# Shaping a minibinder against Omp10

An isoleucine sits on a loop of Omp10, an outer membrane lipoprotein from Rhizobiaceae, offering a branched, oily side chain to a partner. Around it, strands and loops mix other hydrophobic groups with serines, threonines and charged residues. Here a 65-residue minibinder is varied against this site. The structures and binding effects described may be plausible, but all are computed and none is measured.

Target sequence: MKPLIFAALLAGAATLASCNSYDRAPVRPVAQAPQGVEGSWVDANGLVSTFSAGQFATRTTDTNTTMATGTYITQPGGLIEISLYSNISKSASKANCSLVTPRQLNCTSGSGAQFTLNRQG

Starting binder sequence: SEENESPEERRTKRMLERAFERLKERFEREGNTDKRAFRREFERETGLTKREAAFYLRIAPGDSA

The predicted pose of the binder on its target:
């Protein structure tokens, strides 16, 4: 008597091994919600600015010295409003940035200075 | 808010502002538009590092004085 019927079942069990498609599940919020400003950005002088969960900071890359901290909010049209305190000038300031490509922010400080940040990495 | 700044912070803020205004006036009088030279002189006058000076000049109050 040979109960060799195990393999005859449509092997549905075999197809279960590859079903964990993690990457697709919960991406249905407002279109393009992750506008790509989050992450690290470097300027022409090697200062790194980070945007994460509404928090903004600027640090040196070599000594990890914090030069500014603050917050940001995203506005319609890819605009980012930054409110910061500069540890260098000892004063509060604002800057506005526009995400012109996935890797480039064009910014204007409250004093009118224009500068560019490039995504690091 | 930084309404209650320490006396040391106020002194540093004033020193940087005075250095910036002196250099701005001198460079304008000389017709010198070399931003790299301005940063180097600002570093020398203030003791800031290159990156600190660059950051200050990026955020500095432009015409607020």
């Amino acid at each position: 008597m040979k109960p060799l019927i195990f393999a005859a079942l449509l092997a549905g069990a075999a197809t279960l091994a590859s079903c964990n498609s993690y990457d697709r599940a919960p991406v249905r919020p407002v279109a393009q919600a992750p506008q790509g400003v989050e992450g690290s950005w470097v300027d022409a002088n090697g200062l790194v600015s980070t945007f994460s969960a509404g928090q903004f900071a600027t640090r040196t890359t070599d000594t990890n010295t914090t030069m500014a901290t603050g917050t940001y909010i995203t506005q319609p049209g890819g605009l980012i409003e930054i409110s910061l305190y500069s540890n260098i000038s000892k004063s509060a300031s604002k800057a506005n940035c526009s995400l012109v490509t996935p890797r480039q922010l064009n910014c204007t400080s409250g004093s009118g200075a224009q500068f560019t940040l490039n995504r690091q990495g | 808010s930084e309404e209650n700044e320490s006396p040391e912070e106020r002194r540093t803020k004033r020193m940087l502002e005075r250095a910036f205004e002196r250099l701005k006036e001198r460079f304008e009088r000389e017709g010198n538009t070399d931003k790299r030279a301005f940063r180097r002189e600002f570093e020398r006058e203030t003791g800031l590092t290159k990156r600190e000076a660059a950051f200050y000049l990026r955020i500095a109050p432009g015409d607020s004085a």

That isoleucine is the target's Ile88. It meets Leu48 in a loop of the binder, along with Glu52, Phe55 and Tyr56 in the binder's third helix. The same helix carries Arg51 and Arg58, which pair with the target's Asp62 and Asp43, respectively. Each mutant is compared with the running best, initially the starting design.

## The approach to the third helix

What happens on changing the binder's arginine 51 to lysine, early in the third helix? Predicted binding stays about the same. Lysine keeps the salt bridge to the target's Asp62 and still lies against its Leu47 and Thr60, but gives up a hydrogen bond to the backbone of target Asn45. That bond seems to add little, and the running best keeps arginine.

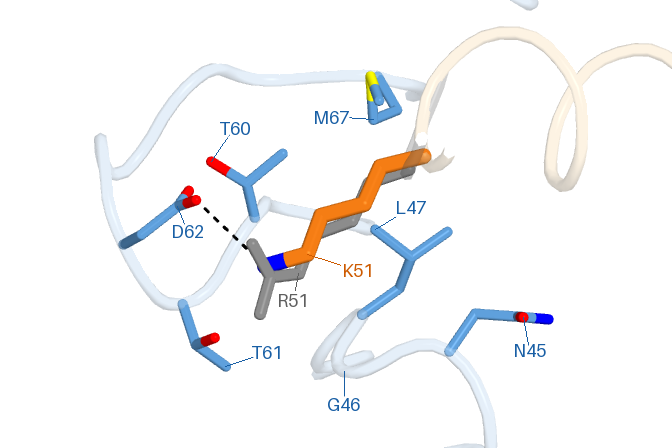
Arginine 51 to lysine, with the old side chain in gray, the new one in orange and target residues, including Asn45, Leu47, Thr60 and Asp62, in blue. Throughout, dashed lines are the polar contacts of just the one model drawn; the text counts only contacts that most of the models share.

What about reversing the charge next door, glutamate 52 to arginine? This substitution is predicted to impair binding severely and is dropped. Glutamate rests against the target's Met67 and Ile88, whereas the mutant cannot be placed reliably on the target. No salt bridge to the target is at stake, so arginine's bulk, or more positive charge on an already basic helix, may be responsible.

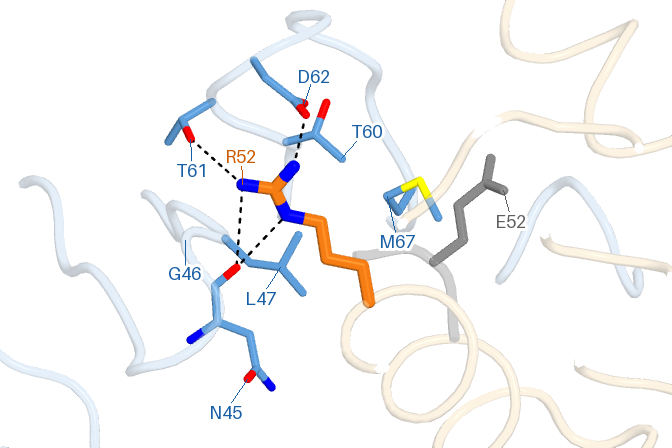
Glutamate 52 to arginine, shown with target residues including Leu47, Asp62 and Met67.

How does the binder respond to losing a side chain altogether, with arginine 51 to glycine? It performs about equally in silico, and the running best is unchanged. Arginine's salt bridge and other contacts vanish, and binder Glu52 leaves target Ile88. However, the glycine backbone and binder Thr49 now hydrogen bond to target Asp62, while binder Lys50 meets target Asn45 and binder Leu16 reaches Ile88. These new contacts may offset the loss.

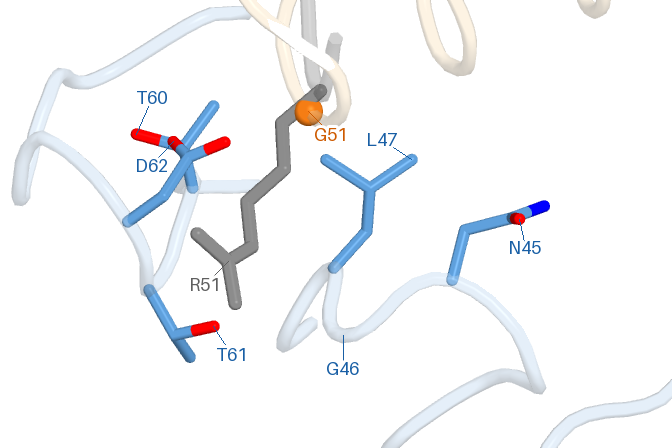
Arginine 51 to glycine, near the target's Asn45, Leu47, Thr60 and Asp62.

What follows from pairing glutamate 9 to histidine, in the first helix, with leucine 48 to isoleucine, in the loop before the third? The mutant is far less likely to bind, by the model, and neither substitution is kept. Glu9 originally lies against target Lys90 and Leu48 against target Ile88, but now no dependable arrangement emerges. Removing an acid beside a lysine could hurt, as could moving a side chain's branch closer to the backbone; the pair does not separate these effects.

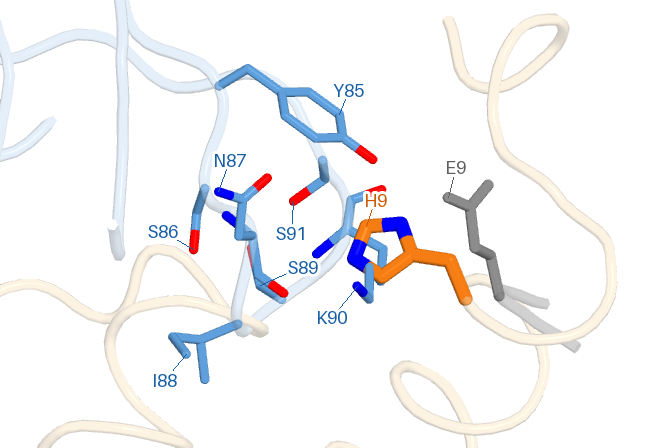
Glutamate 9 to histidine, with the mutant laid onto the earlier design's pose near target Ile88, Ser89 and Lys90.

## Around the target's Asp43 and Asn45

Farther along the third helix, what is the effect of arginine 58 to histidine? It is predicted to diminish binding, so arginine stays. Arginine forms a salt bridge with target Asp43, leans on Phe115 and makes a backbone hydrogen bond to Ser109. Histidine only grazes these target residues. Being shorter and mostly uncharged, it probably supplies neither the reach nor the charge that suits this spot.

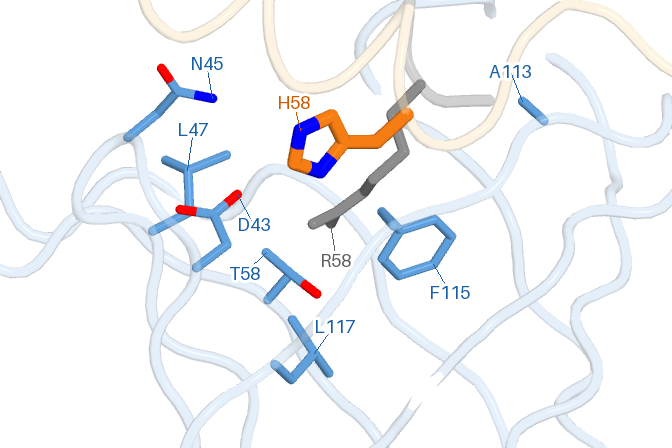
Arginine 58 to histidine, among target residues including Asp43, Asn45, Ala113 and Phe115.

And if the loop substitution leucine 48 to lysine comes together with arginine 58 to proline? The mutant underperforms badly in silico and is set aside. With no trustworthy placement, the old contacts with target Ile88, Asp43, Ser109 and Phe115 cannot be followed. Lysine brings a charge to a hydrophobic contact, while proline cannot form the salt bridge and tends to disrupt helices. Either could account for the result.

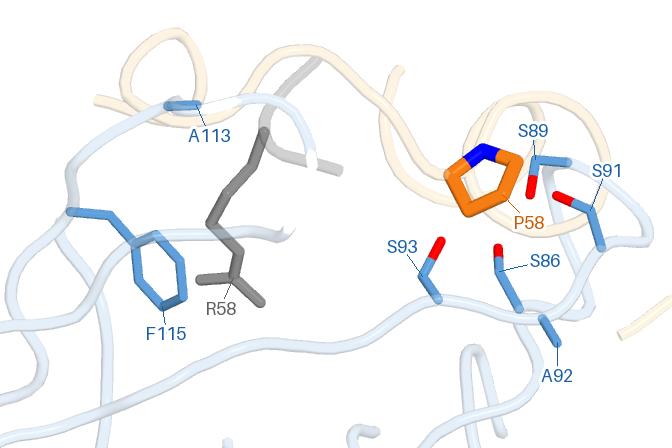
Arginine 58 to proline, with the mutant laid onto the earlier design's pose and target Ser86, Ser93, Ala113 and Phe115 among the residues drawn.

Over in the binder's second helix, what does arginine 39 to tryptophan do? Binding is predicted to diminish sharply, and the substitution is discarded. Arginine merely brushes target Asn45, yet the mutant has no convincing bound position. So faint a contact does not explain the loss, though the large ring might disturb how the binder's own helices fit together.

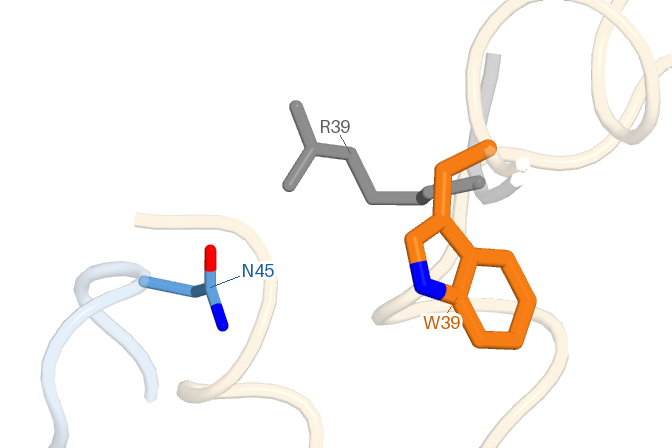
Arginine 39 to tryptophan, with the mutant laid onto the earlier design's pose beside target Asn45.

## The middle and end of the third helix

How does the third helix fare with both phenylalanine 55 to glycine and proline 61 to isoleucine? The modelled interface deteriorates greatly, and neither is carried forward. Phe55 normally spreads across the target's Leu47, Thr58, Met67, Ala68 and Ile88, while Pro61 hardly reaches target Ser111. The mutant cannot be positioned with confidence. Losing the ring is the likelier cause, although this pair cannot establish that.

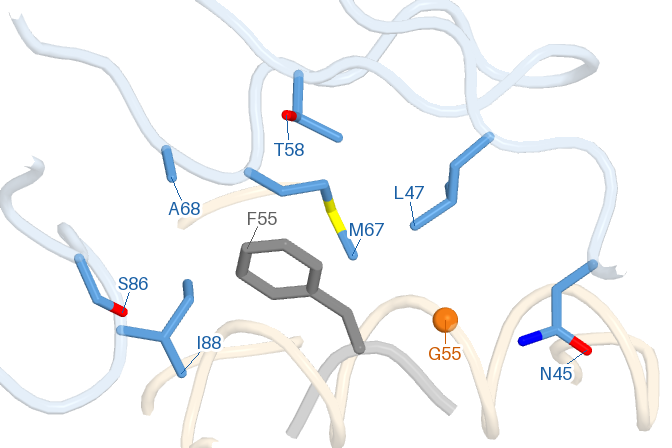
Phenylalanine 55 to glycine, with target residues including Leu47, Thr58, Met67, Ala68 and Ile88.

What of proline 61 to glycine alone, at the end of that helix? This is predicted to boost binding, and the mutant becomes the running best. Glycine itself makes as little contact with target Ser111 as proline does. Its neighbors change, however: binder Ile59 now settles against target Leu84, and the backbones of binder Ile59 and Gly62 hydrogen bond to Ser111. Replacing rigid proline with flexible glycine plausibly lets this stretch of chain fit the target more closely.

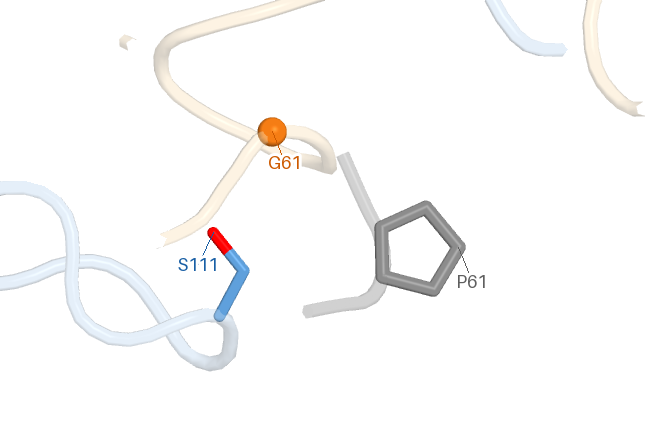
Proline 61 to glycine beside target Ser111, with the old binder laid onto the new pose.

With Gly61 in place, what comes of changing arginine 58 to tyrosine? By the model, the mutant is much less likely to bind, so Arg58 remains. No reliable bound arrangement replaces arginine's contacts with target Asp43, Ser109 and Phe115. Tyrosine could in principle stack on a phenylalanine, but it cannot form a salt bridge with aspartate. Together with the histidine result, this suggests that a long, positive side chain suits the position better than a ring.

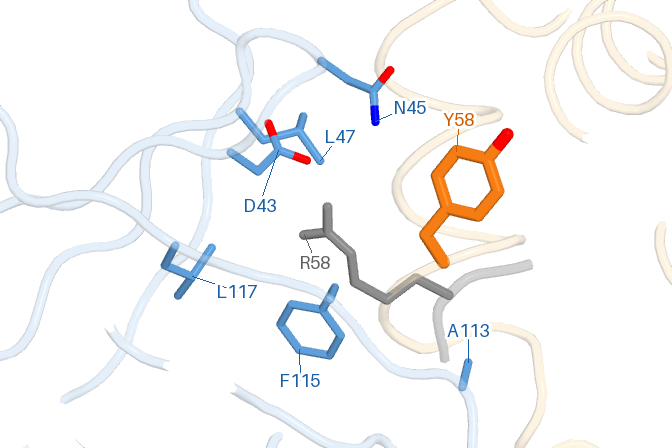
Arginine 58 to tyrosine, near the target's Asp43, Ala113 and Phe115.

One position along, how does isoleucine 59 to phenylalanine compare? Predicted binding is essentially unchanged, and isoleucine is retained. The ring keeps the contact with target Leu84 and extends to Ser93 and Ser109. Backbone hydrogen bonds to target Ser111 shift from binder positions 59 and 62 to positions 58 and 60, and binder Glu9 gains a salt bridge to target Lys90. Additional contacts need not add up to a predicted advantage.

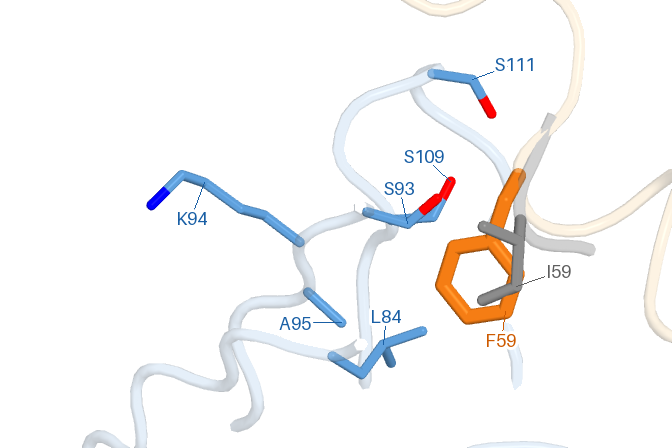
Isoleucine 59 to phenylalanine, with target residues including Leu84, Ser93, Ser109 and Ser111.

What if the next residue grows instead, with alanine 60 to tyrosine? The mutant underperforms in silico and is not kept. Alanine scarcely meets target Ser111, whereas tyrosine lies against target Ser89 and hydrogen bonds to Ser91. Elsewhere, binder Arg51 gains contact with target Thr60, and binder Lys13 loses contact with target Lys90. These exchanges do not clearly explain the decline; accommodating the ring may carry a cost of its own.

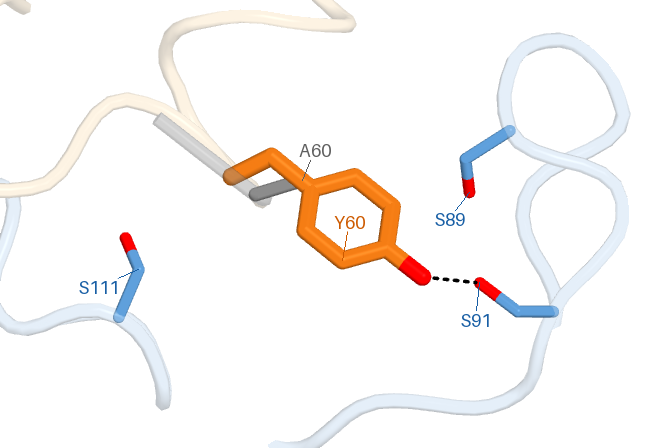
Alanine 60 to tyrosine, beside the target's Ser89, Ser91 and Ser111.

Back in the middle of the helix, what does the hydrophobic exchange phenylalanine 55 to isoleucine bring? It is predicted to impair binding greatly, so phenylalanine stays. Isoleucine still touches the target's Leu47, Met67 and Ile88 but no longer reaches Thr58 or Ala68. New contacts from binder Ala54 to target Asn45 and from binder Ile59 to target Ser86 do not compensate. This patch appears to need the breadth of the ring as well as its oily character.

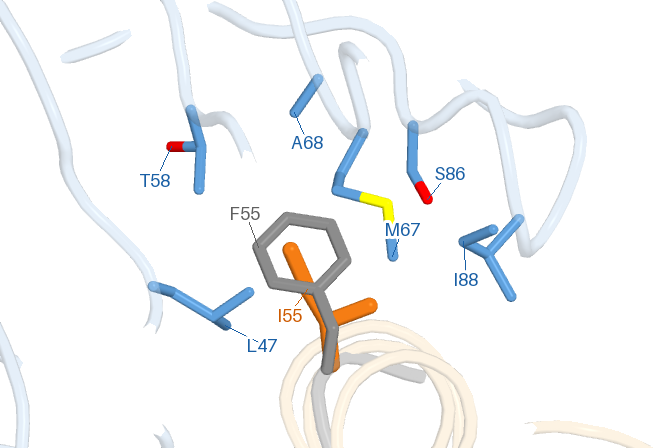
Phenylalanine 55 to isoleucine, among the target's Leu47, Thr58, Met67, Ala68 and Ile88.

## The flanks and the central patch

In the first helix, what results from shortening glutamate 9 to aspartate? The modelled interface improves, making this mutant the running best. Glutamate rests against target Lys90, and aspartate adds a salt bridge to that contact. Binder Thr12 also replaces binder Lys13 against the same lysine. The shorter acid may hold its charge in a better position, though the bridge may not be the whole explanation, since one also appears in the Phe59 mutant without an overall gain.

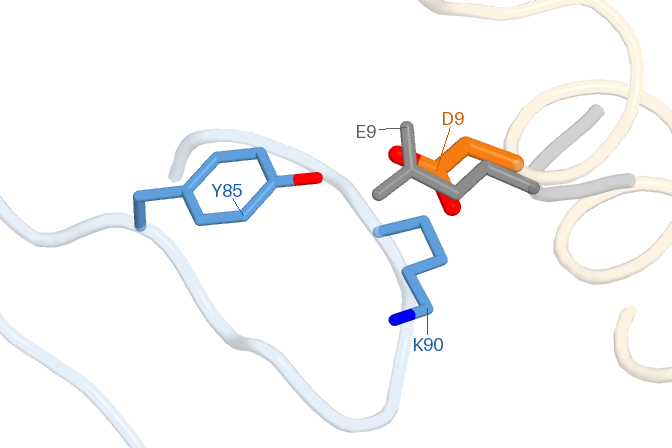
Glutamate 9 to aspartate, with the target's Tyr85 and Lys90.

What happens when alanine 54 to isoleucine, in the third helix, joins aspartate 63 to methionine, in the loop beyond it? The pair is predicted to improve binding, and both enter the running best. Isoleucine fits against target Asn45, which alanine only skims. Methionine lightly touches target Ala113, where aspartate has no lasting target contact. Binder Arg51 also gains contact with target Gly46 and Thr60, and binder Ser64 hydrogen bonds to the backbone of target Gln114. Closer packing, a better seated tail or both may contribute, so neither substitution alone can take the credit.

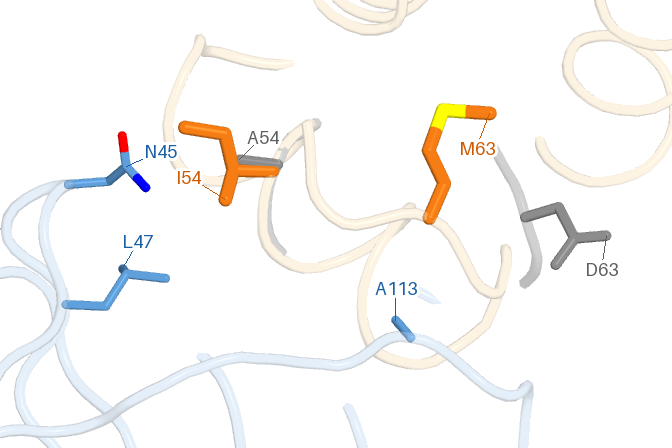
Alanine 54 to isoleucine and aspartate 63 to methionine, with the target's Asn45, Leu47 and Ala113.

How does the helix respond to moving its aromatic bulk, with isoleucine 54 to tryptophan and phenylalanine 55 to isoleucine? The modelled interface deteriorates steeply, and the running best stands. Tryptophan maintains the contact with target Asn45, while Ile55 again misses target Thr58 and Ala68. Because the substitution at 55 causes a large predicted loss by itself, it probably suffices here, leaving tryptophan's own effect uncertain.

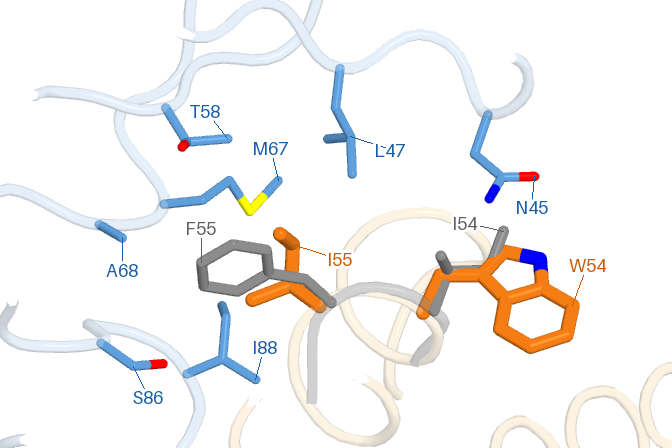
Isoleucine 54 to tryptophan and phenylalanine 55 to isoleucine, with target residues including Asn45, Thr58, Ala68 and Ile88.

## The interface as a whole

The overall best design combines glutamate 9 to aspartate, alanine 54 to isoleucine, proline 61 to glycine and aspartate 63 to methionine. It far outperforms the starting design in silico, and its interface is predicted with confidence.

Final binder sequence: SEENESPEDRRTKRMLERAFERLKERFEREGNTDKRAFRREFERETGLTKREAIFYLRIAGGMSA

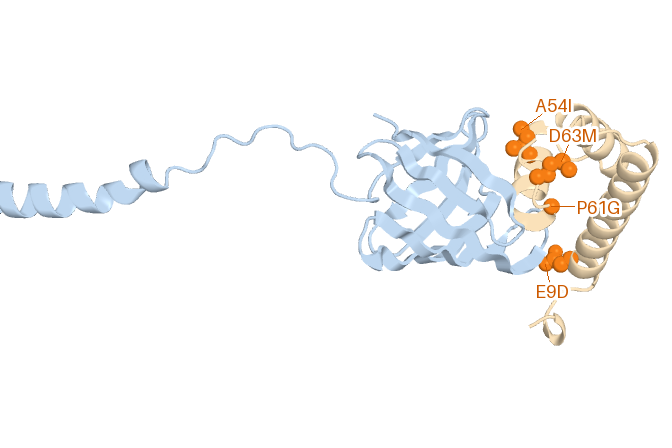
The whole final complex, with the target in pale blue, the binder in pale orange and the side chains that differ from the start as orange spheres.

The predictions favor a binder anchored by its third helix. Position 55 wants phenylalanine's broad ring across the target's Leu47, Thr58, Met67, Ala68 and Ile88, and position 58 wants arginine's length and charge beside target Asp43 and Phe115. Glutamate is preferred over arginine at 52, where it joins binder Leu48 and Tyr56 around target Ile88. Position 51 tolerates lysine or glycine, and position 59 accepts either isoleucine or phenylalanine against target Leu84.

Around this core, the predictions favor aspartate at binder position 9 facing target Lys90, glycine at 61 with the nearby backbone bonding to target Ser111, and isoleucine at 54 together with methionine at 63. They argue against shrinking the binder's Phe55, replacing its Arg58 with a ring, or placing bulky aromatic side chains at positions 39 and 60.